# Designing a minibinder for Ala-tRNA(Pro) hydrolase

The target is Ala-tRNA(Pro) hydrolase from Bacteroidales.

Target sequence: MTREETVLNYLREHNIPFTNYNHPEGKTIEEAKRWWKEDGSVHCKNLFFRNHKGNKHYLVCFNCDYDLDIHELEHILKESLVSKGLPSCGKLSFASPERMMKYLGLKPGSVSPFGLINDEEHHVHLFLDENLKDAESLSFHPNDCRGTVVISREAFKQYLDGIGNTYEYIKLY

Starting binder: MKFKSAEELIEYLKEEAEYYAKRAKNDPKAAKLAEKYAGMAIVIEYAKEAIIIKEEIGEDFLDDLLD

A model of the two together, with the target as the first chain:
Amino acid sequence: MTREETVLNYLREHNIPFTNYNHPEGKTIEEAKRWWKEDGSVHCKNLFFRNHKGNKHYLVCFNCDYDLDIHELEHILKESLVSKGLPSCGKLSFASPERMMKYLGLKPGSVSPFGLINDEEHHVHLFLDENLKDAESLSFHPNDCRGTVVISREAFKQYLDGIGNTYEYIKLY
Amino acid sequence: MKFKSAEELIEYLKEEAEYYAKRAKNDPKAAKLAEKYAGMAIVIEYAKEAIIIKEEIGEDFLDDLLD
Repeated sequence: MTREETVLNYLREHNIPFTNYNHPEGKTIEEAKRWWKEDGSVHCKNLFFRNHKGNKHYLVCFNCDYDLDIHELEHILKESLVSKGLPSCGKLSFASPERMMKYLGLKPGSVSPFGLINDEEHHVHLFLDENLKDAESLSFHPNDCRGTVVISREAFKQYLDGIGNTYEYIKLY
Repeated sequence: MKFKSAEELIEYLKEEAEYYAKRAKNDPKAAKLAEKYAGMAIVIEYAKEAIIIKEEIGEDFLDDLLD
């Protein structure tokens, strides 16, 4: 079963509504934009980080029209973790391709919140920019950069509440 | 080693990937390194589009990425 098929089957089996389409490979946002349909959905940037120690991992998702400052992002995440009584992340590092495969079952260029389907231990914590709550629908790769899944705000919440990983909405920008 | 920009780091990673890709036919270790460096280049290409990085990129950054 392909990575894409695994995602689509998961969503169907859990009665989570979606639509999808396929296209040529787009491993970066610039490359992927060529293939996006004009459907009003918000496309996201999805980044996979680790803490300084390398024993905690975070997935960060936000509207693709924005850029984050790495030092501000680090500060925001640290403060949120500490406020919840969790260890600080310290210095953030991008997670290696090996860590992407280990924890999300993903290759570089295909990072997606649907990678949490492969996180059997629910190790990864998901940070979502709070402005994503205002999007009527969202678009993500189905763990394969040759596809796009379009999912409503309500269906995405259903996914998040059922996947087992911890998540939070925070102000990233 | 230090990199002046994300672009310079990407170029270095792509050059390493190509070097090992040329050796991969007869050397499984070279094939794995080629894939590793190519994957890291994609990580940084994506990060450059998503994250503002205004400082020099030190060897510590590369070591963390390789880890």

All structures and mutation effects here are computed predictions, not measurements.

## Helix 2 and the binder's acidic tail

Problem: Binder K36 grazes target P97, and binder A47 rests against target F94. How would you describe the impact of K36Q+A47F on predicted binding?

Solution: Strongly negative, with no reliable pose. Phenylalanine may be too bulky beside F94, though either mutation could be responsible.

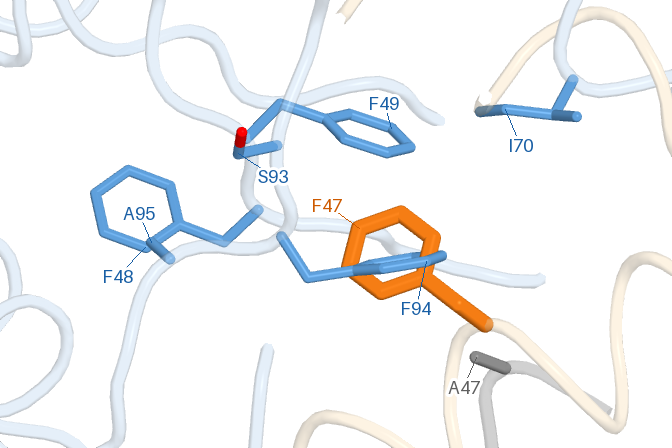
A47F overlaid on the earlier pose near target F94, with the old side chain gray, the new one orange and target residues blue. These views use one predicted model apiece and draw its polar contacts as dashes; the description keeps to bonds found in a majority of the models.

Problem: Binder D64 and D67 both form salt bridges with target R50, and D67 also pairs with target R99. Would you expect D64E+D67Q to help engagement?

Solution: No, it should hinder it. E64 pairs with target K91 instead, and neutral Q67 keeps only a backbone hydrogen bond to R99. Losing the arginine salt bridges probably hurts.

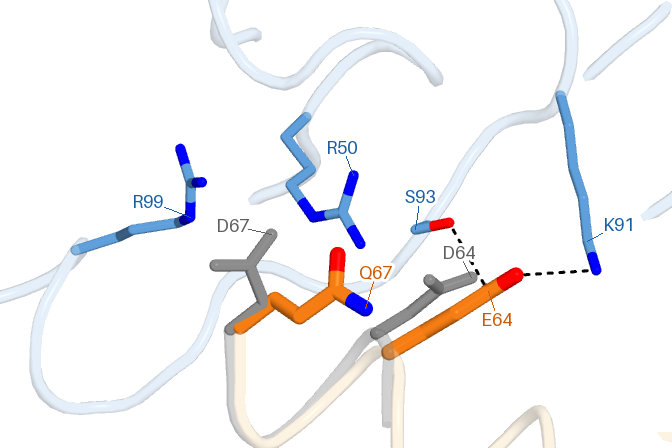
D64E+D67Q with target R50, K91, S93 and R99.

Problem: Binder I57 makes no lasting target contact. What consequence does I57E have for binding?

Solution: Essentially none is predicted, so the current lead stays. E57 hydrogen-bonds to target H71 but nears the like-charged target D69, while binder E55 loses its H71 bond and D64 its R50 bonds. Gains and losses may cancel.

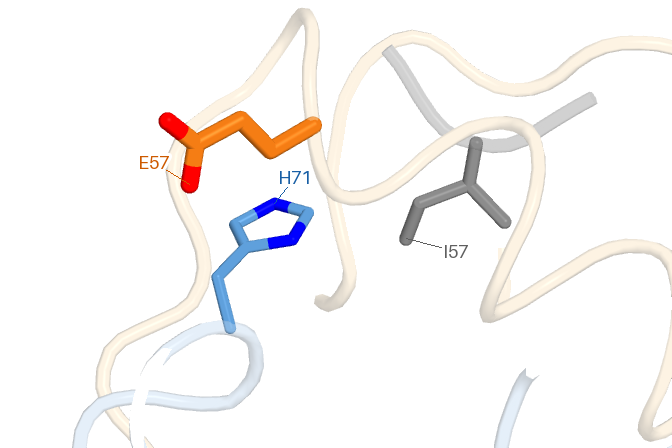
I57E near target H71, with the old binder overlaid on the new pose.

## The contact face of helix 2

Problem: Binder A47 lies against target F94. How does A47N change affinity?

Solution: It is predicted to lower it. N47 still touches F94, but a polar amide probably suits that aromatic surface less well than a methyl group.

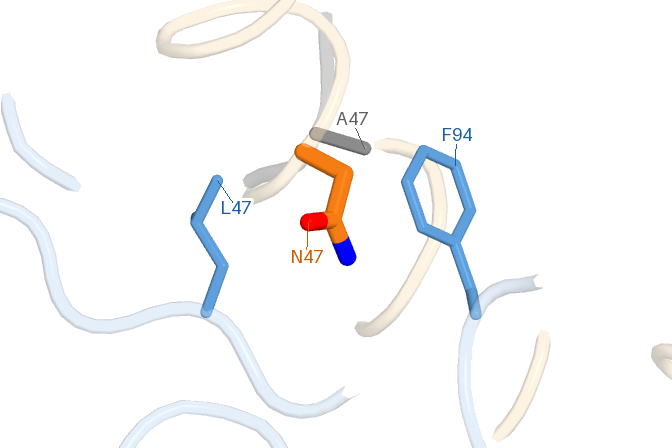
A47N beside target L47 and F94.

Problem: Binder I42 leans on target K27 and P108. What's the binding outcome of I42P?

Solution: A predicted reduction. P42 only brushes P108, and binder M40, V43 and Y46 lose contacts with target P97, P108 and I29, respectively, despite some gains nearby. Proline, lacking a backbone NH, may distort the helix.

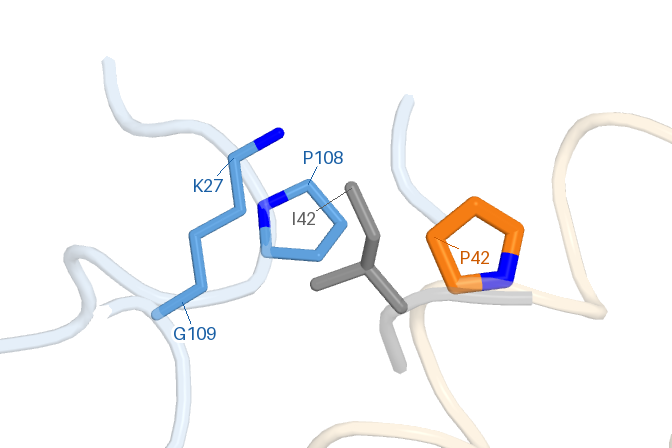
I42P with target K27, P108 and G109.

Problem: Binder E45 hardly reaches target T28. How would you describe the impact of E45L?

Solution: Negative for predicted binding. L45 makes fuller contact with T28, so the contacts do not explain the loss.

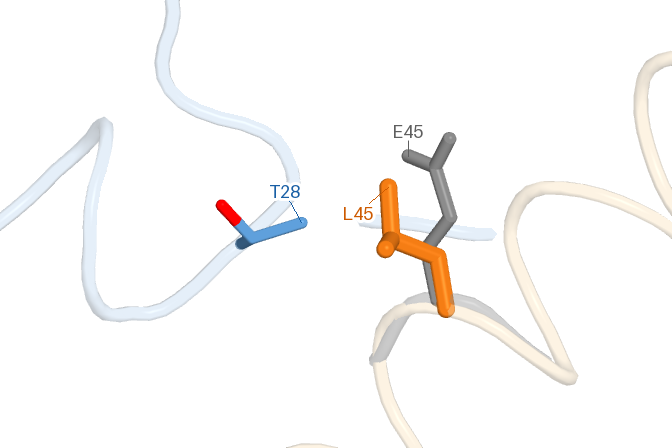
E45L beside target T28.

Problem: Binder E49 hydrogen-bonds to target T28 and the backbone of target I29 and E30. Would you expect E49V to help engagement?

Solution: No, it should hinder it severely, and no dependable pose emerges. Valine's side chain cannot form those bonds, which likely anchor the helix.

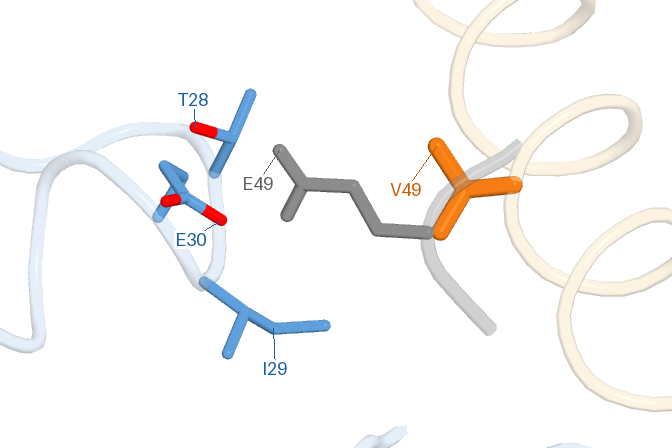
E49V overlaid on the earlier pose near target T28, I29 and E30.

Problem: Binder M40 sits on target P97, while binder E49 holds target T28 through E30. What consequence does M40Y+E49K have?

Solution: Predicted binding becomes much weaker, without a credible pose. Lysine cannot replace glutamate as a hydrogen-bond acceptor, though the tyrosine may share the blame.

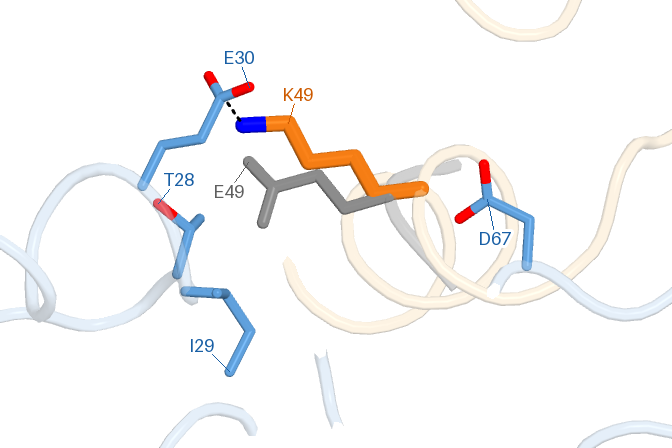
E49K with target T28, I29, E30 and D67.

Problem: Binder E49 presents a carboxylate to that same target stretch. How does E49Q change affinity?

Solution: It is predicted to lower it sharply, again leaving the pose uncertain. Glutamine is similar in size and can hydrogen-bond, so the negative charge itself seems important.

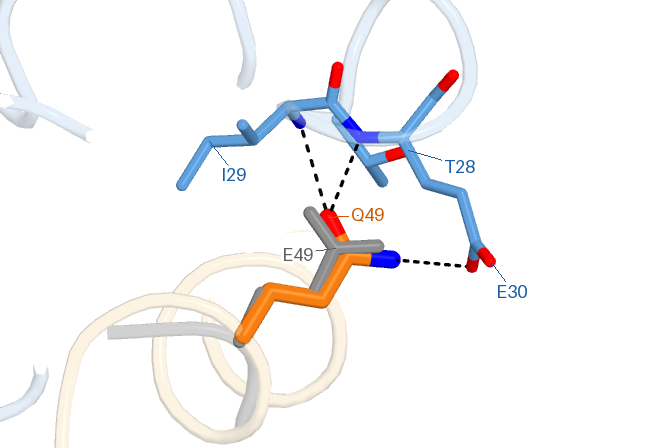
E49Q near target T28, I29 and E30.

## The binder's loop and flanking helices

Problem: Binder E55 touches and hydrogen-bonds to target H71. What's the binding outcome of E55L?

Solution: A reduction in the model. L55 finds no stable partner, and binder A50 loses its backbone bond to target L68. The polar contact may help position the loop.

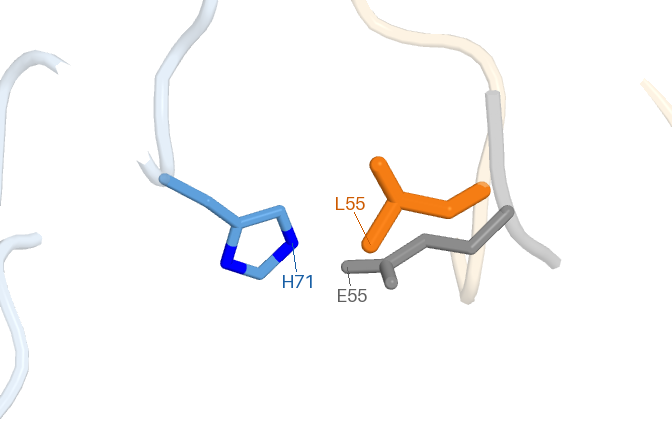
E55L near target H71.

Problem: Binder A50 touches target K45 and L47 and bonds to the target L68 backbone; binder I51 nestles among target L47, L68, I70 and F94. How would you describe the impact of A50V+I51V?

Solution: Negative for computed binding. V50 loses the backbone bond, and V51 retains only I70. The shorter V51 may underfill this hydrophobic patch, but the two effects cannot be separated.

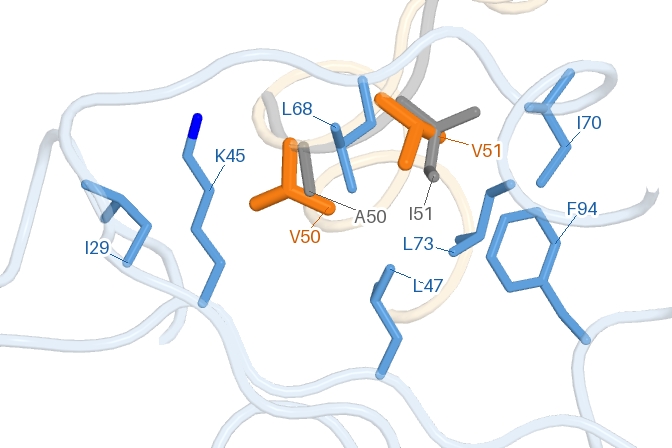
A50V+I51V with target K45, L47, L68, I70 and F94.

Problem: Binder I42 contacts target K27 and P108, and binder D64 bonds to target R50 and S93. Would you expect I42S+D64E to help engagement?

Solution: No, it should hinder it greatly. S42 keeps only P108, and E64 again trades the R50 salt bridge for target K91. Both losses may contribute.

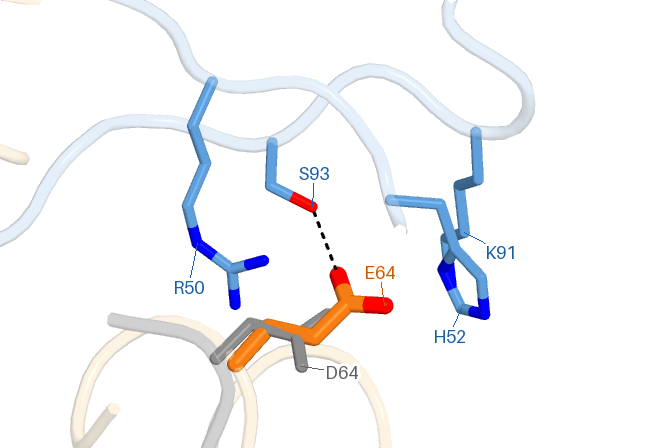
D64E with target R50, H52, K91 and S93.

## Helix 2 from target P97 to K45

Problem: Binder V43 meets target P97, M100 and P108. What consequence does V43L have?

Solution: Predicted binding becomes stronger, and this mutant becomes the current lead. L43 keeps P97 and M100 and exchanges P108 for target F94. Its longer reach probably fills this hydrophobic surface better, even though binder E49 loses its hydrogen bond to target T28.

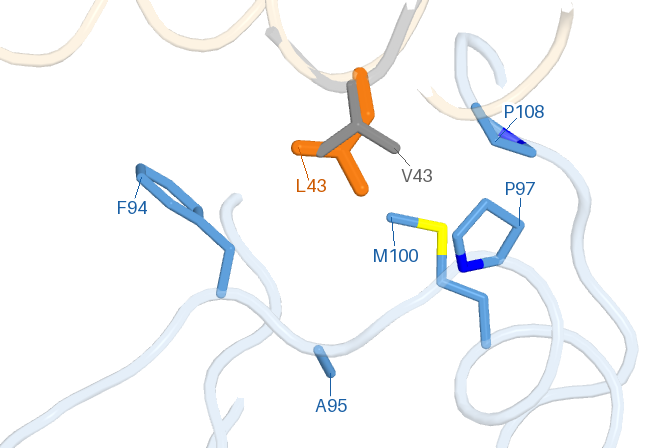
V43L among target F94, P97, M100 and P108.

Problem: In the current lead, binder A50 still touches target K45 and L47. How does A50W change affinity?

Solution: It is predicted to lower it greatly. W50 adds target I29 and N46, but binder L43 loses target M100 and binder E49 loses its packing against I29. The large ring may push the helix out of place.

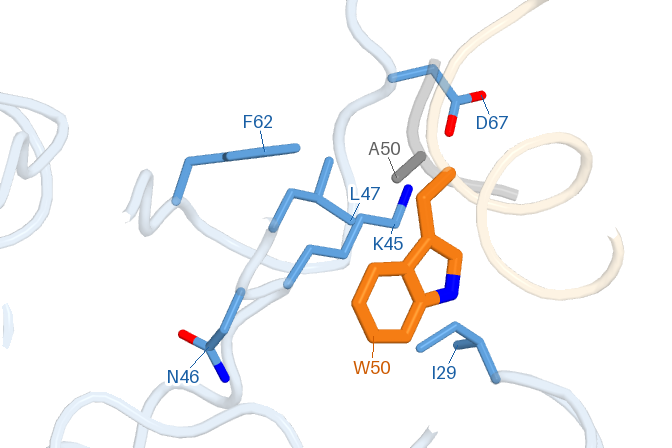
A50W with target I29, K45, N46 and L47.

Problem: Binder I42 rests on target K27 and P108, and binder A50 on target K45 and L47. What's the binding outcome of I42E+A50Q?

Solution: A predicted improvement, and both mutations join V43L in the current lead. E42 forms a salt bridge with K27. Q50 keeps K45 and L47 and hydrogen-bonds to the target N46 backbone, while binder Y46 loses its bond there and Q50 lacks alanine's backbone bond to target L68. The new polar pairings plausibly help, but neither mutation is tested alone.

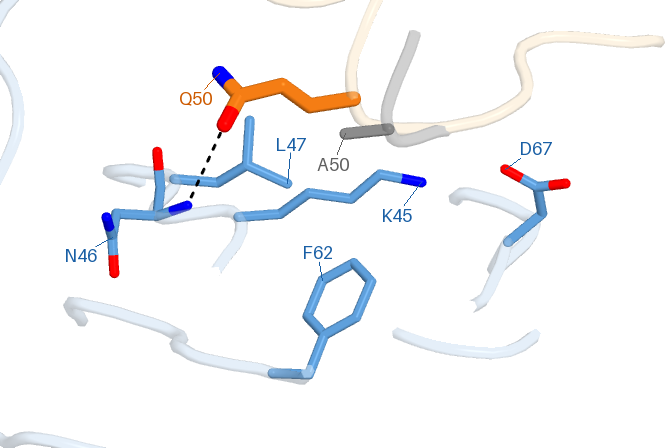
A50Q with target K45, N46 and L47.

Problem: Binder M40 now only skims target P97. How would you describe the impact of M40A?

Solution: Positive for predicted binding, so it is kept. A40 touches P97 just as lightly, and binder I52 loses contact with target D67. These contacts leave the gain unexplained.

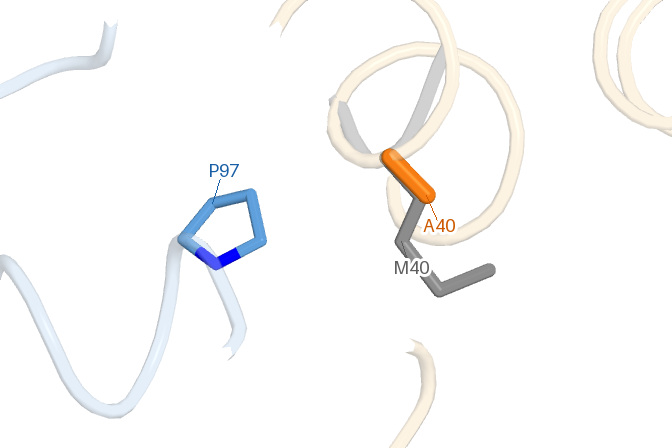
M40A beside target P97.

## What this target wants from a binder

The best design carries M40A+I42E+V43L+A50Q. It is predicted to bind far better than the start, with a confidently modelled interface.

Final binder: MKFKSAEELIEYLKEEAEYYAKRAKNDPKAAKLAEKYAGAAELIEYAKEQIIIKEEIGEDFLDDLLD

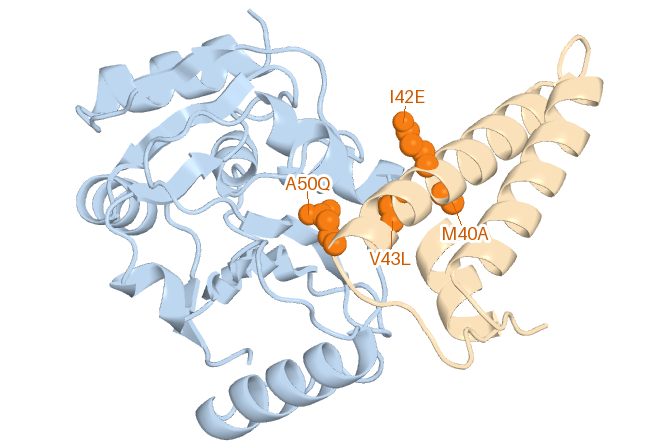
The final complex, with the target pale blue, the binder pale orange and the changed side chains as orange spheres.

The predictions favor a hydrophobic center around target F94, covered by binder L43, I44, A47, I51, I53 and F61. Leucine beats valine at 43, also spanning target P97 and P108, while alanine suits 47. Binder I51 reaches target L47, L68, I70 and L73, and binder I52 pairs with the backbone of target L68 and I70.

Around that center, they favor acidic binder residues: E42 facing target K27, E55 by target H71, and D64 and D67 at target R50, with D67 also engaging R99. Glutamate at binder position 49 is strongly preferred, although its hydrogen bonds to the target do not persist in the final model. Glutamine fits at 50, at least alongside E42, and alanine outperforms methionine at 40.

They disfavor removing the charge at binder position 49, proline at 42, tryptophan at 50, asparagine at 47, and leucine at 45 or 55. Mutants containing D64E, A47F or I51V also fare worse, though each is seen only with a second mutation.